# Tuning an antibody Fv against a DUF2171 protein

The target is a DUF2171 domain-containing protein from Moraxellaceae. Its binding site spans an N-terminal helix and nearby strands and loops, where acidic side chains lie among nonpolar ones.

Target sequence: MDLAEQLAVFAEKGNQQRIHLTDGRTLQGWIMEIREDDLLMSTGFSEKQGKDDWIPFTSIHLDQLQYWDTQQSLWAPFTIDPQ

Starting Fv: VH: EVQLVESGGGLVQPGGSLRLSCAASGFLLYVNLINWVRQAPGKGLEWVGEIQKRLNGGTTHYAESVKGRFTISRDDSKNSLYLQMNSLKTEDTAVYYCARDTLAKLPNGRQVPVVYPWGQGTTVTVSS VL: DIVMTQTPLSLSVTPGQPASISCKSSQSLVDSGGNTLLNWVLQKPGQSPQRLIYEASNRASGVPDRFSGSGSGTDFTLKISRVEAEDVGVYYCMQILSPLTFGQGTKLEIK

Predicted complex (target, then binder):
Amino acid sequence: MDLAEQLAVFAEKGNQQRIHLTDGRTLQGWIMEIREDDLLMSTGFSEKQGKDDWIPFTSIHLDQLQYWDTQQSLWAPFTIDPQ
Amino acid sequence: EVQLVESGGGLVQPGGSLRLSCAASGFLLYVNLINWVRQAPGKGLEWVGEIQKRLNGGTTHYAESVKGRFTISRDDSKNSLYLQMNSLKTEDTAVYYCARDTLAKLPNGRQVPVVYPWGQGTTVTVSS
Amino acid sequence: DIVMTQTPLSLSVTPGQPASISCKSSQSLVDSGGNTLLNWVLQKPGQSPQRLIYEASNRASGVPDRFSGSGSGTDFTLKISRVEAEDVGVYYCMQILSPLTFGQGTKLEIK
Repeated sequence: MDLAEQLAVFAEKGNQQRIHLTDGRTLQGWIMEIREDDLLMSTGFSEKQGKDDWIPFTSIHLDQLQYWDTQQSLWAPFTIDPQ
Repeated sequence: EVQLVESGGGLVQPGGSLRLSCAASGFLLYVNLINWVRQAPGKGLEWVGEIQKRLNGGTTHYAESVKGRFTISRDDSKNSLYLQMNSLKTEDTAVYYCARDTLAKLPNGRQVPVVYPWGQGTTVTVSS
Repeated sequence: DIVMTQTPLSLSVTPGQPASISCKSSQSLVDSGGNTLLNWVLQKPGQSPQRLIYEASNRASGVPDRFSGSGSGTDFTLKISRVEAEDVGVYYCMQILSPLTFGQGTKLEIK
């Protein structure tokens, strides 16, 4: 699986995703779309005016991906297989 | 903005062949399930077939009415998929759409299946 | 195949009046996660289908609140509280539980 495919699998995990950016920001919300080198992250809770940003894969700490595990009520890690 | 655009429709005689294209922008086709759906003149919508995500083997499935005659394929480098239509019949006359299965986000965080986007369609006419 | 049956097939409505469209499926549309996989799409004259309602009752982005969906299991309803001229077109119910199938469509016209 390439990186985009692995991040597409991550986007389907849990009811929310959390990512940590190389600039120190933490984004929590929903991954909406996957492109070759970036993803669309929505962080708003309003269906109409959510905060949508395209995040380059290179700006993401790929070893710190998390999703909300509703069964355990905790943020669980998601592991990318490095290439 | 996510978009699907069909092309390649035209006039063809019964028994002929035609290849339709569907180009995606704003998302990668190979991480999504894509459908072909058609609409005969004055009629309703009819599912034609699908191609699954690449990680699910890119498996294709077809409506019985087209099985053995139609083939769906994908070119990941062009972010495009194709419908190869062979042994065409007059009943294949329709506008052909591609449409993506995806997930919508509910306010409570639940993800539910939806079909979005739809392309604008391309017209195939099979006539003597 | 899941058979989707729509009624009525044609509807002529005075502007400002309500409209109601019924859709019945040949089997339950609830998946293993408890989601109801019934969608409504609208095809305006000369246009491709556009999504209107998903998971039986949720309006897609940009859909006015005069549209509402309801129902469960096998019986579903789309309602328009006050029909406007821009609402003309053909309404389809669609299931996503298996390979897509559609109702026959309901043509809405203004009289």

Every structure and outcome here comes from computation, and none has been measured in an assay. Numbering runs sequentially along each chain, and antibody residues are marked heavy or light.

In the starting model, the heavy chain makes the contacts. CDR-H1 lies against the helix and target Ile34 to Glu36, CDR-H2 meets the helix, and CDR-H3 reaches target Trp30, Met32 and Glu33. Each round edits the working design, the best so far, and is judged against it.

## Round 1: heavy V31I/R100S

Once heavy V31I/R100S is in place, the Fv is predicted to bind more loosely. Heavy Ile31 in CDR-H1 keeps valine's contacts with target Glu5 and Ala8 and adds Ile34, but serine in CDR-H3 loses the salt bridge from heavy Arg100 to target Glu33. Heavy Leu28 also loses a backbone hydrogen bond, while the light chain picks up target Glu47. The lost charge pair is a plausible cause, though this round cannot separate the edits. The pair is set aside.

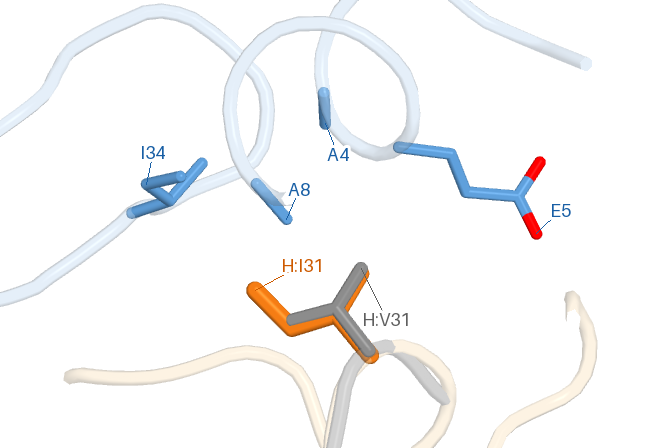
Heavy V31I beside target Ala4, Glu5, Ala8 and Ile34, with the old side chain gray, the new one orange and target residues blue. Here and below, any dashes link polar atoms that lie close in one sampled model; a bond that most other predictions lack is treated as absent in the text.

## Round 2: heavy L28Y

According to the prediction, the heavy L28Y variant binds far worse than the working design. Heavy Leu28 in CDR-H1 rests against target Ile34, Arg35 and Glu36, with a backbone hydrogen bond to Ile34. Tyrosine leaves no reliable pose, perhaps because its ring fits this spot poorly. Leucine stays.

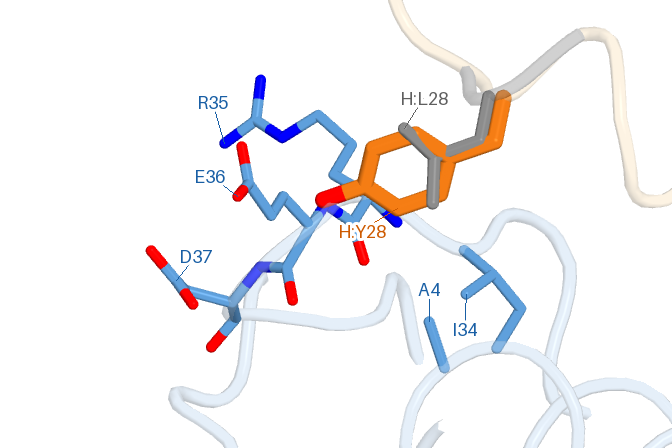
Heavy L28Y laid onto the earlier pose, near target Ile34, Arg35 and Glu36.

## Round 3: heavy R100N

It seems that heavy R100N is highly unfavorable to predicted binding. Asparagine has neither the reach nor the positive charge that pairs arginine with target Glu33, and the Fv can no longer be placed with confidence. Arginine is retained.

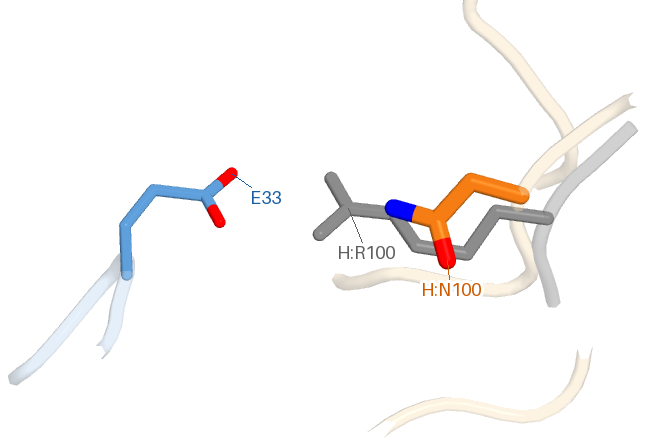
Heavy R100N with target Glu33.

## Round 4: heavy R100Y

With heavy R100Y, the modelled Fv binds much more loosely. Tyrosine is longer than asparagine but also uncharged, and the pose is again uncertain. Bulk apparently cannot replace the salt bridge to target Glu33, and the edit is dropped.

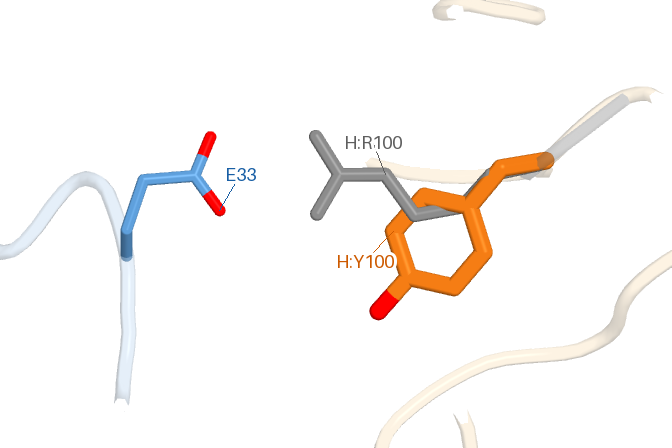
Heavy R100Y laid onto the earlier pose, beside target Glu33.

## Round 5: heavy R54K

The prediction has the heavy R54K variant binding worse than the working design. Heavy Arg54 in CDR-H2 forms salt bridges with target Asp2 and Glu5, whereas lysine only grazes target Trp30 in a different pose. Since the charge is unchanged, arginine's broad guanidinium group probably matters for engaging both acids. Arginine stays.

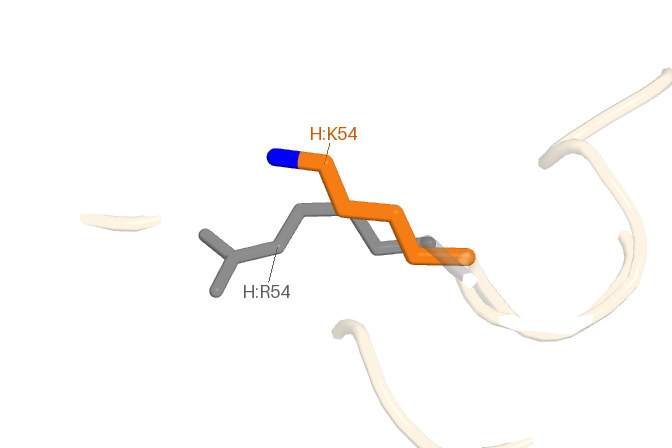
Heavy R54K, with the old binder laid onto the new pose and no target residue close enough to draw.

## Round 6: heavy T102S

Placed in the working design, heavy T102S appears favorable to computed binding. It removes a methyl group in CDR-H3, but neither threonine nor serine touches the target steadily, so the contacts do not explain the gain. The edit is carried forward.

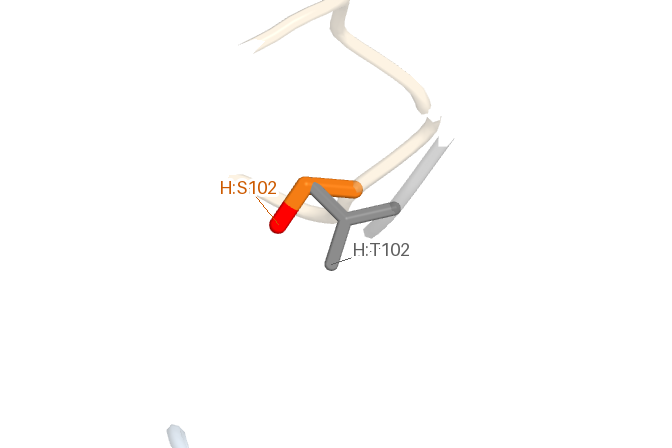
Heavy T102S, with no target residue near enough to show.

## Round 7: heavy Y30N

Once heavy Y30N is made, the Fv is expected to bind far more loosely. Heavy Tyr30 in CDR-H1 hydrogen-bonds to target Asp2 and lies against Asp2 and Glu5. Asparagine holds neither, the pose shifts, and heavy Arg54 loses its bridge to target Asp2. The ring may therefore help position its neighbors as well as make its own contacts. Tyrosine is retained.

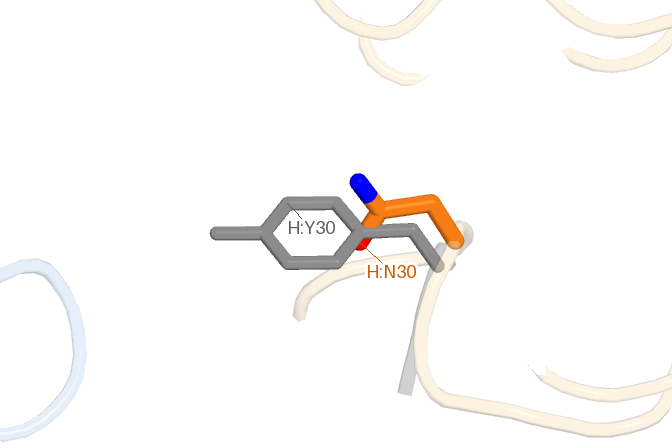
Heavy Y30N, with the old binder laid onto the new pose and no target residue in drawing range.

## Round 8: heavy G26Y

According to the prediction, the heavy G26Y variant binds much worse than the working design. Heavy Gly26 in CDR-H1 just brushes target Glu33, Arg35 and Trp54. Tyrosine yields no dependable pose, suggesting that space is tight or that the loop needs glycine's backbone freedom. Glycine stays.

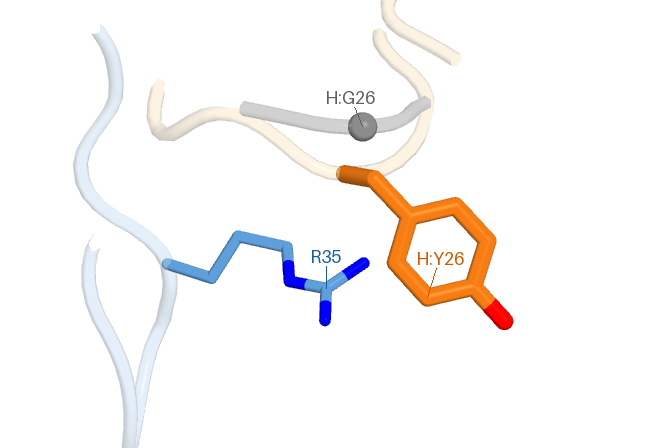
Heavy G26Y laid onto the earlier pose, next to target Arg35.

## Round 9: heavy L55I/light G33N

It seems that heavy L55I/light G33N is favorable to predicted binding. Heavy Ile55 in CDR-H2 makes nonpolar contact with target Met1, as leucine does, and light position 33 in CDR-L1 has no lasting contact before or after. The contacts offer no clear reason, and neither edit can be credited alone. Both join the working design.

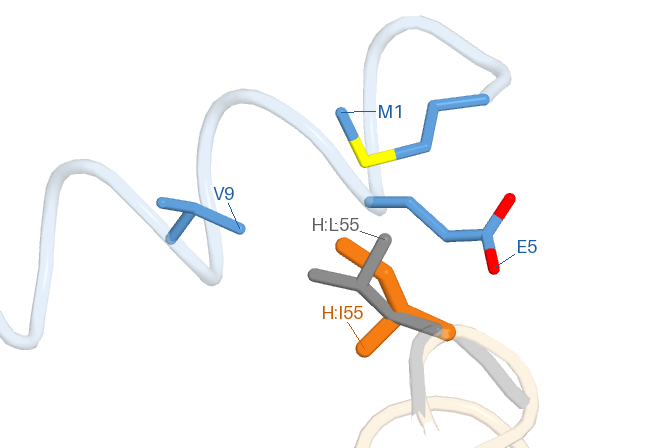
Heavy L55I with target Met1, Glu5 and Val9.

## Round 10: heavy L28K

With heavy L28K in place, the modelled Fv binds far more loosely. Leucine's fit against target Ile34, Arg35 and Glu36 gives way to an uncertain pose. Both an aromatic ring and a flexible cation fare badly here, which points to a need for a medium-sized aliphatic side chain. The edit is dropped.

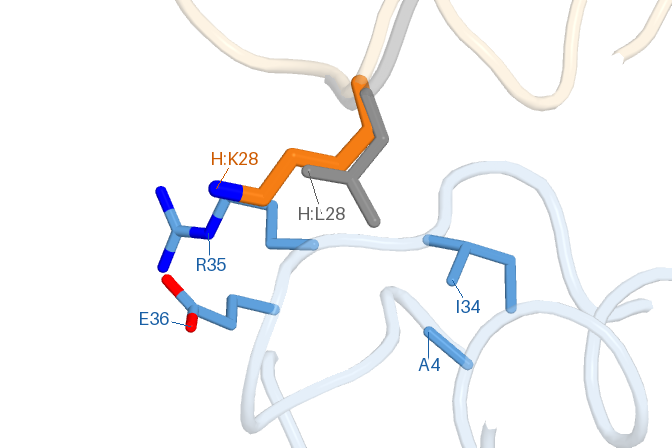
Heavy L28K laid onto the earlier pose, near target Ala4, Ile34, Arg35 and Glu36.

## Round 11: heavy R100Y

The prediction puts heavy R100Y far below the updated working design. This time tyrosine hydrogen-bonds to target Glu33 in a shifted pose. A neutral hydrogen bond seems a poor substitute for a salt bridge, even with the same partner. Arginine stays.

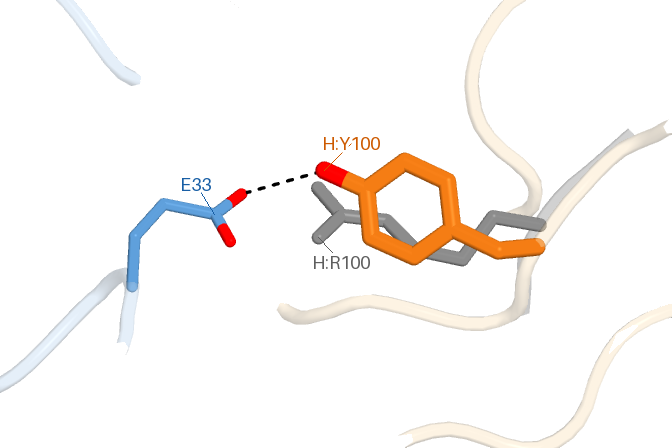
Heavy R100Y with target Glu33.

## Round 12: heavy G26A

Heavy G26A appears unfavorable to computed binding. Alanine skims the same target residues as glycine, but CDR-H3 contacts change. Heavy Lys105 loses its hydrogen bond to target Ser42, and heavy Gly109 and Gln111 lose contacts with target Trp30. New contacts with target Glu12 and Gly14 apparently do not compensate. Even a methyl group may alter how the Fv sits, and glycine is kept.

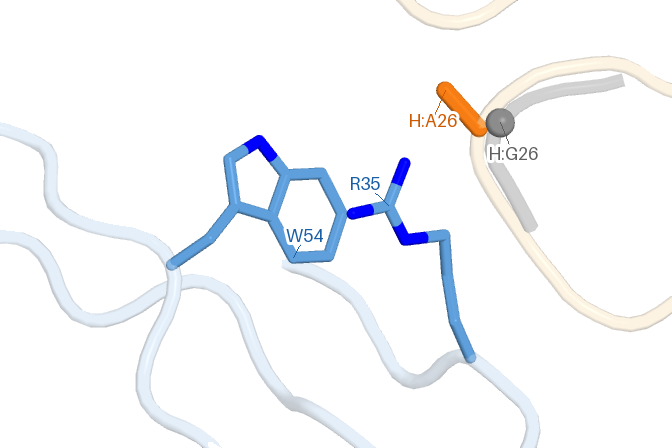
Heavy G26A near target Arg35 and Trp54.

## Round 13: heavy V112G

Once heavy V112G is made, the Fv is predicted to bind more tightly. This CDR-H3 position has no stable target contact with either residue, which leaves the gain unexplained, although glycine might let the loop settle more easily. The edit is carried forward.

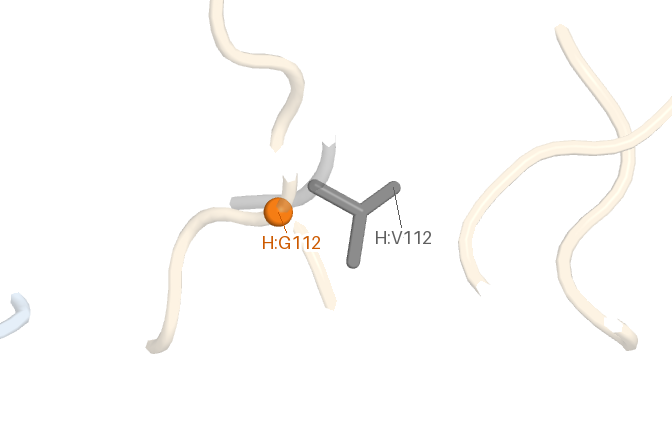
Heavy V112G, with no target residue close enough to draw.

## Round 14: heavy F27R/Y30H

According to the prediction, the heavy F27R/Y30H variant binds far worse than the working design. Heavy Phe27 only lightly touches target Glu33, Ile34 and Arg35, but its ring may support CDR-H1. Histidine may be too short to reproduce the hydrogen bond from heavy Tyr30 to target Asp2. No reliable pose emerges, and either edit could be responsible. Neither is kept.

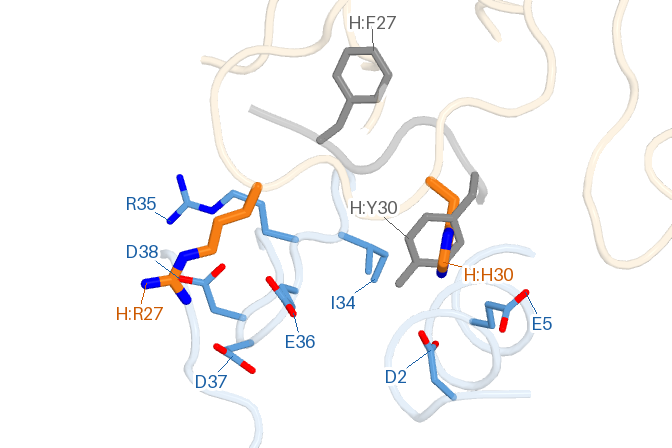
Heavy F27R/Y30H laid onto the earlier pose, with target Asp2, Glu5 and Ile34 through Asp38.

## Round 15: heavy G109V

It seems that heavy G109V is unfavorable to predicted binding. The backbone of heavy Gly109 in CDR-H3 hydrogen-bonds to target Trp30. With valine that bond disappears, the pose shifts, and heavy Lys105 loses contacts with target Met32, Ser42 and Gly44, although heavy Arg110 gains target Ser42 and Asp52. A branched residue probably disfavors the loop shape that glycine allows. Glycine stays.

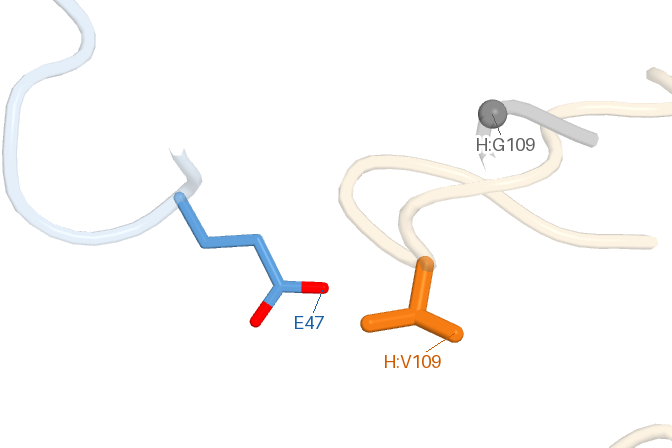
Heavy G109V near target Glu47, with the old binder laid onto the new pose.

## Round 16: heavy G26W/R54S

With heavy G26W/R54S, the Fv is expected to bind much more loosely. Tryptophan adds bulk near target Arg35 and Trp54, serine removes the charge that pairs with target Asp2 and Glu5, and the pose becomes uncertain. Earlier rounds make both edits suspect, but their shares are unknown. Both are dropped.

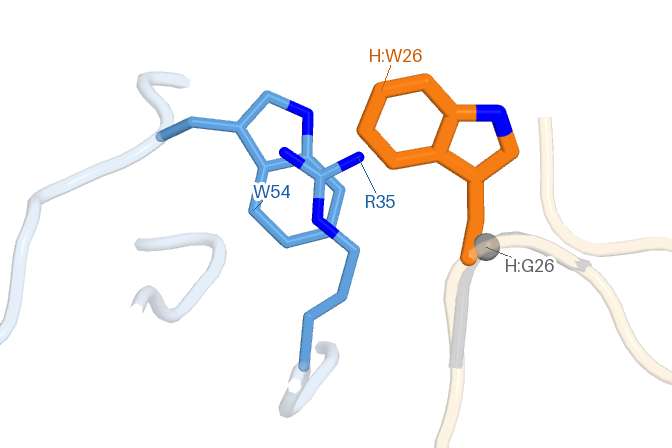
Heavy G26W laid onto the earlier pose, beside target Arg35 and Trp54.

## Round 17: heavy V31I

The prediction has the heavy V31I variant binding better than the working design. Isoleucine keeps target Glu5 and Ala8 and reaches Ile34, plausibly filling nonpolar space with its extra carbon. Heavy Lys105 and Pro107 gain contact with target Phe45, and heavy Gly109 adds a backbone hydrogen bond to target Gln16, while heavy Leu28 loses its own to target Ile34. The edit is kept. This suggests that heavy R100S drives the loss in round 1, though the surrounding sequence also differs.

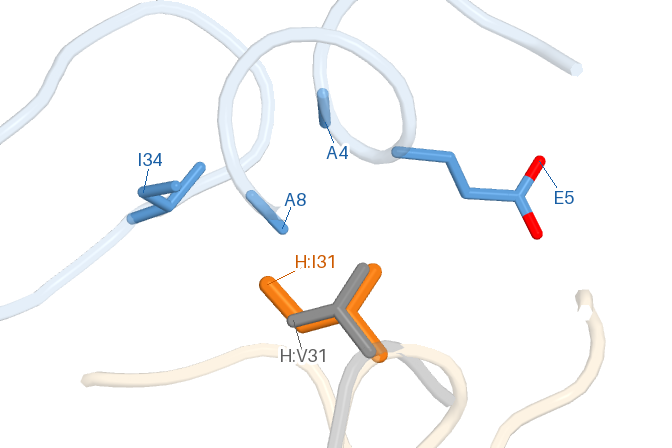
Heavy V31I with target Ala4, Glu5, Ala8 and Ile34.

## The resulting design

The best design carries heavy V31I/L55I/T102S/V112G and light G33N. It is predicted to bind far better than the starting Fv, with a confidently modelled interface.

Final Fv: VH: EVQLVESGGGLVQPGGSLRLSCAASGFLLYINLINWVRQAPGKGLEWVGEIQKRINGGTTHYAESVKGRFTISRDDSKNSLYLQMNSLKTEDTAVYYCARDSLAKLPNGRQGPVVYPWGQGTTVTVSS VL: DIVMTQTPLSLSVTPGQPASISCKSSQSLVDSNGNTLLNWVLQKPGQSPQRLIYEASNRASGVPDRFSGSGSGTDFTLKISRVEAEDVGVYYCMQILSPLTFGQGTKLEIK

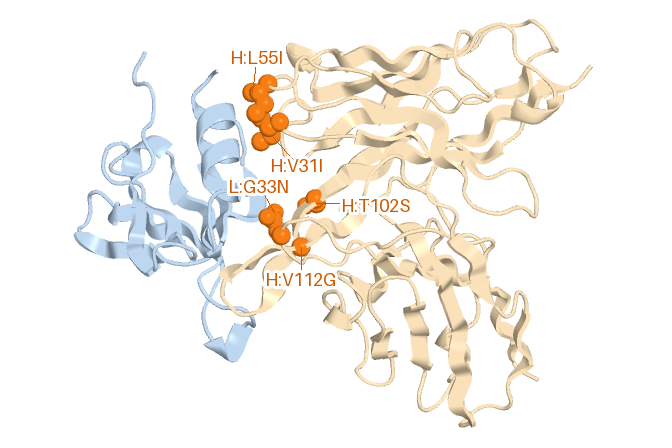
The whole final complex, with the target pale blue, the binder pale orange and side chains that differ from the start as orange spheres.

## What this target wants from a binder

The predictions favor positive side chains facing the target's acids: heavy Arg100 at target Glu33, heavy Arg54 at target Asp2 and Glu5, and the untested heavy Lys53 at target Glu12. Around them, they favor tyrosine at heavy 30 for packing and hydrogen bonding, leucine at heavy 28 against target Arg35 and Glu36, and isoleucine at heavy 31 between the helix and target Ile34. An aliphatic residue at heavy 55 covers target Met1.

CDR-H3 holds the patch around target Trp30, Met32 and Phe45 through heavy Lys105, Pro107 and Gln111 and through backbone hydrogen bonds. Smaller residues at heavy 102 and 112 are favored despite making no steady contact.

The predictions argue against neutral residues at heavy 100, even lysine at heavy 54, a short polar residue at heavy 30, aromatic or charged replacements at heavy 28, and added side chains at heavy Gly26 and Gly109.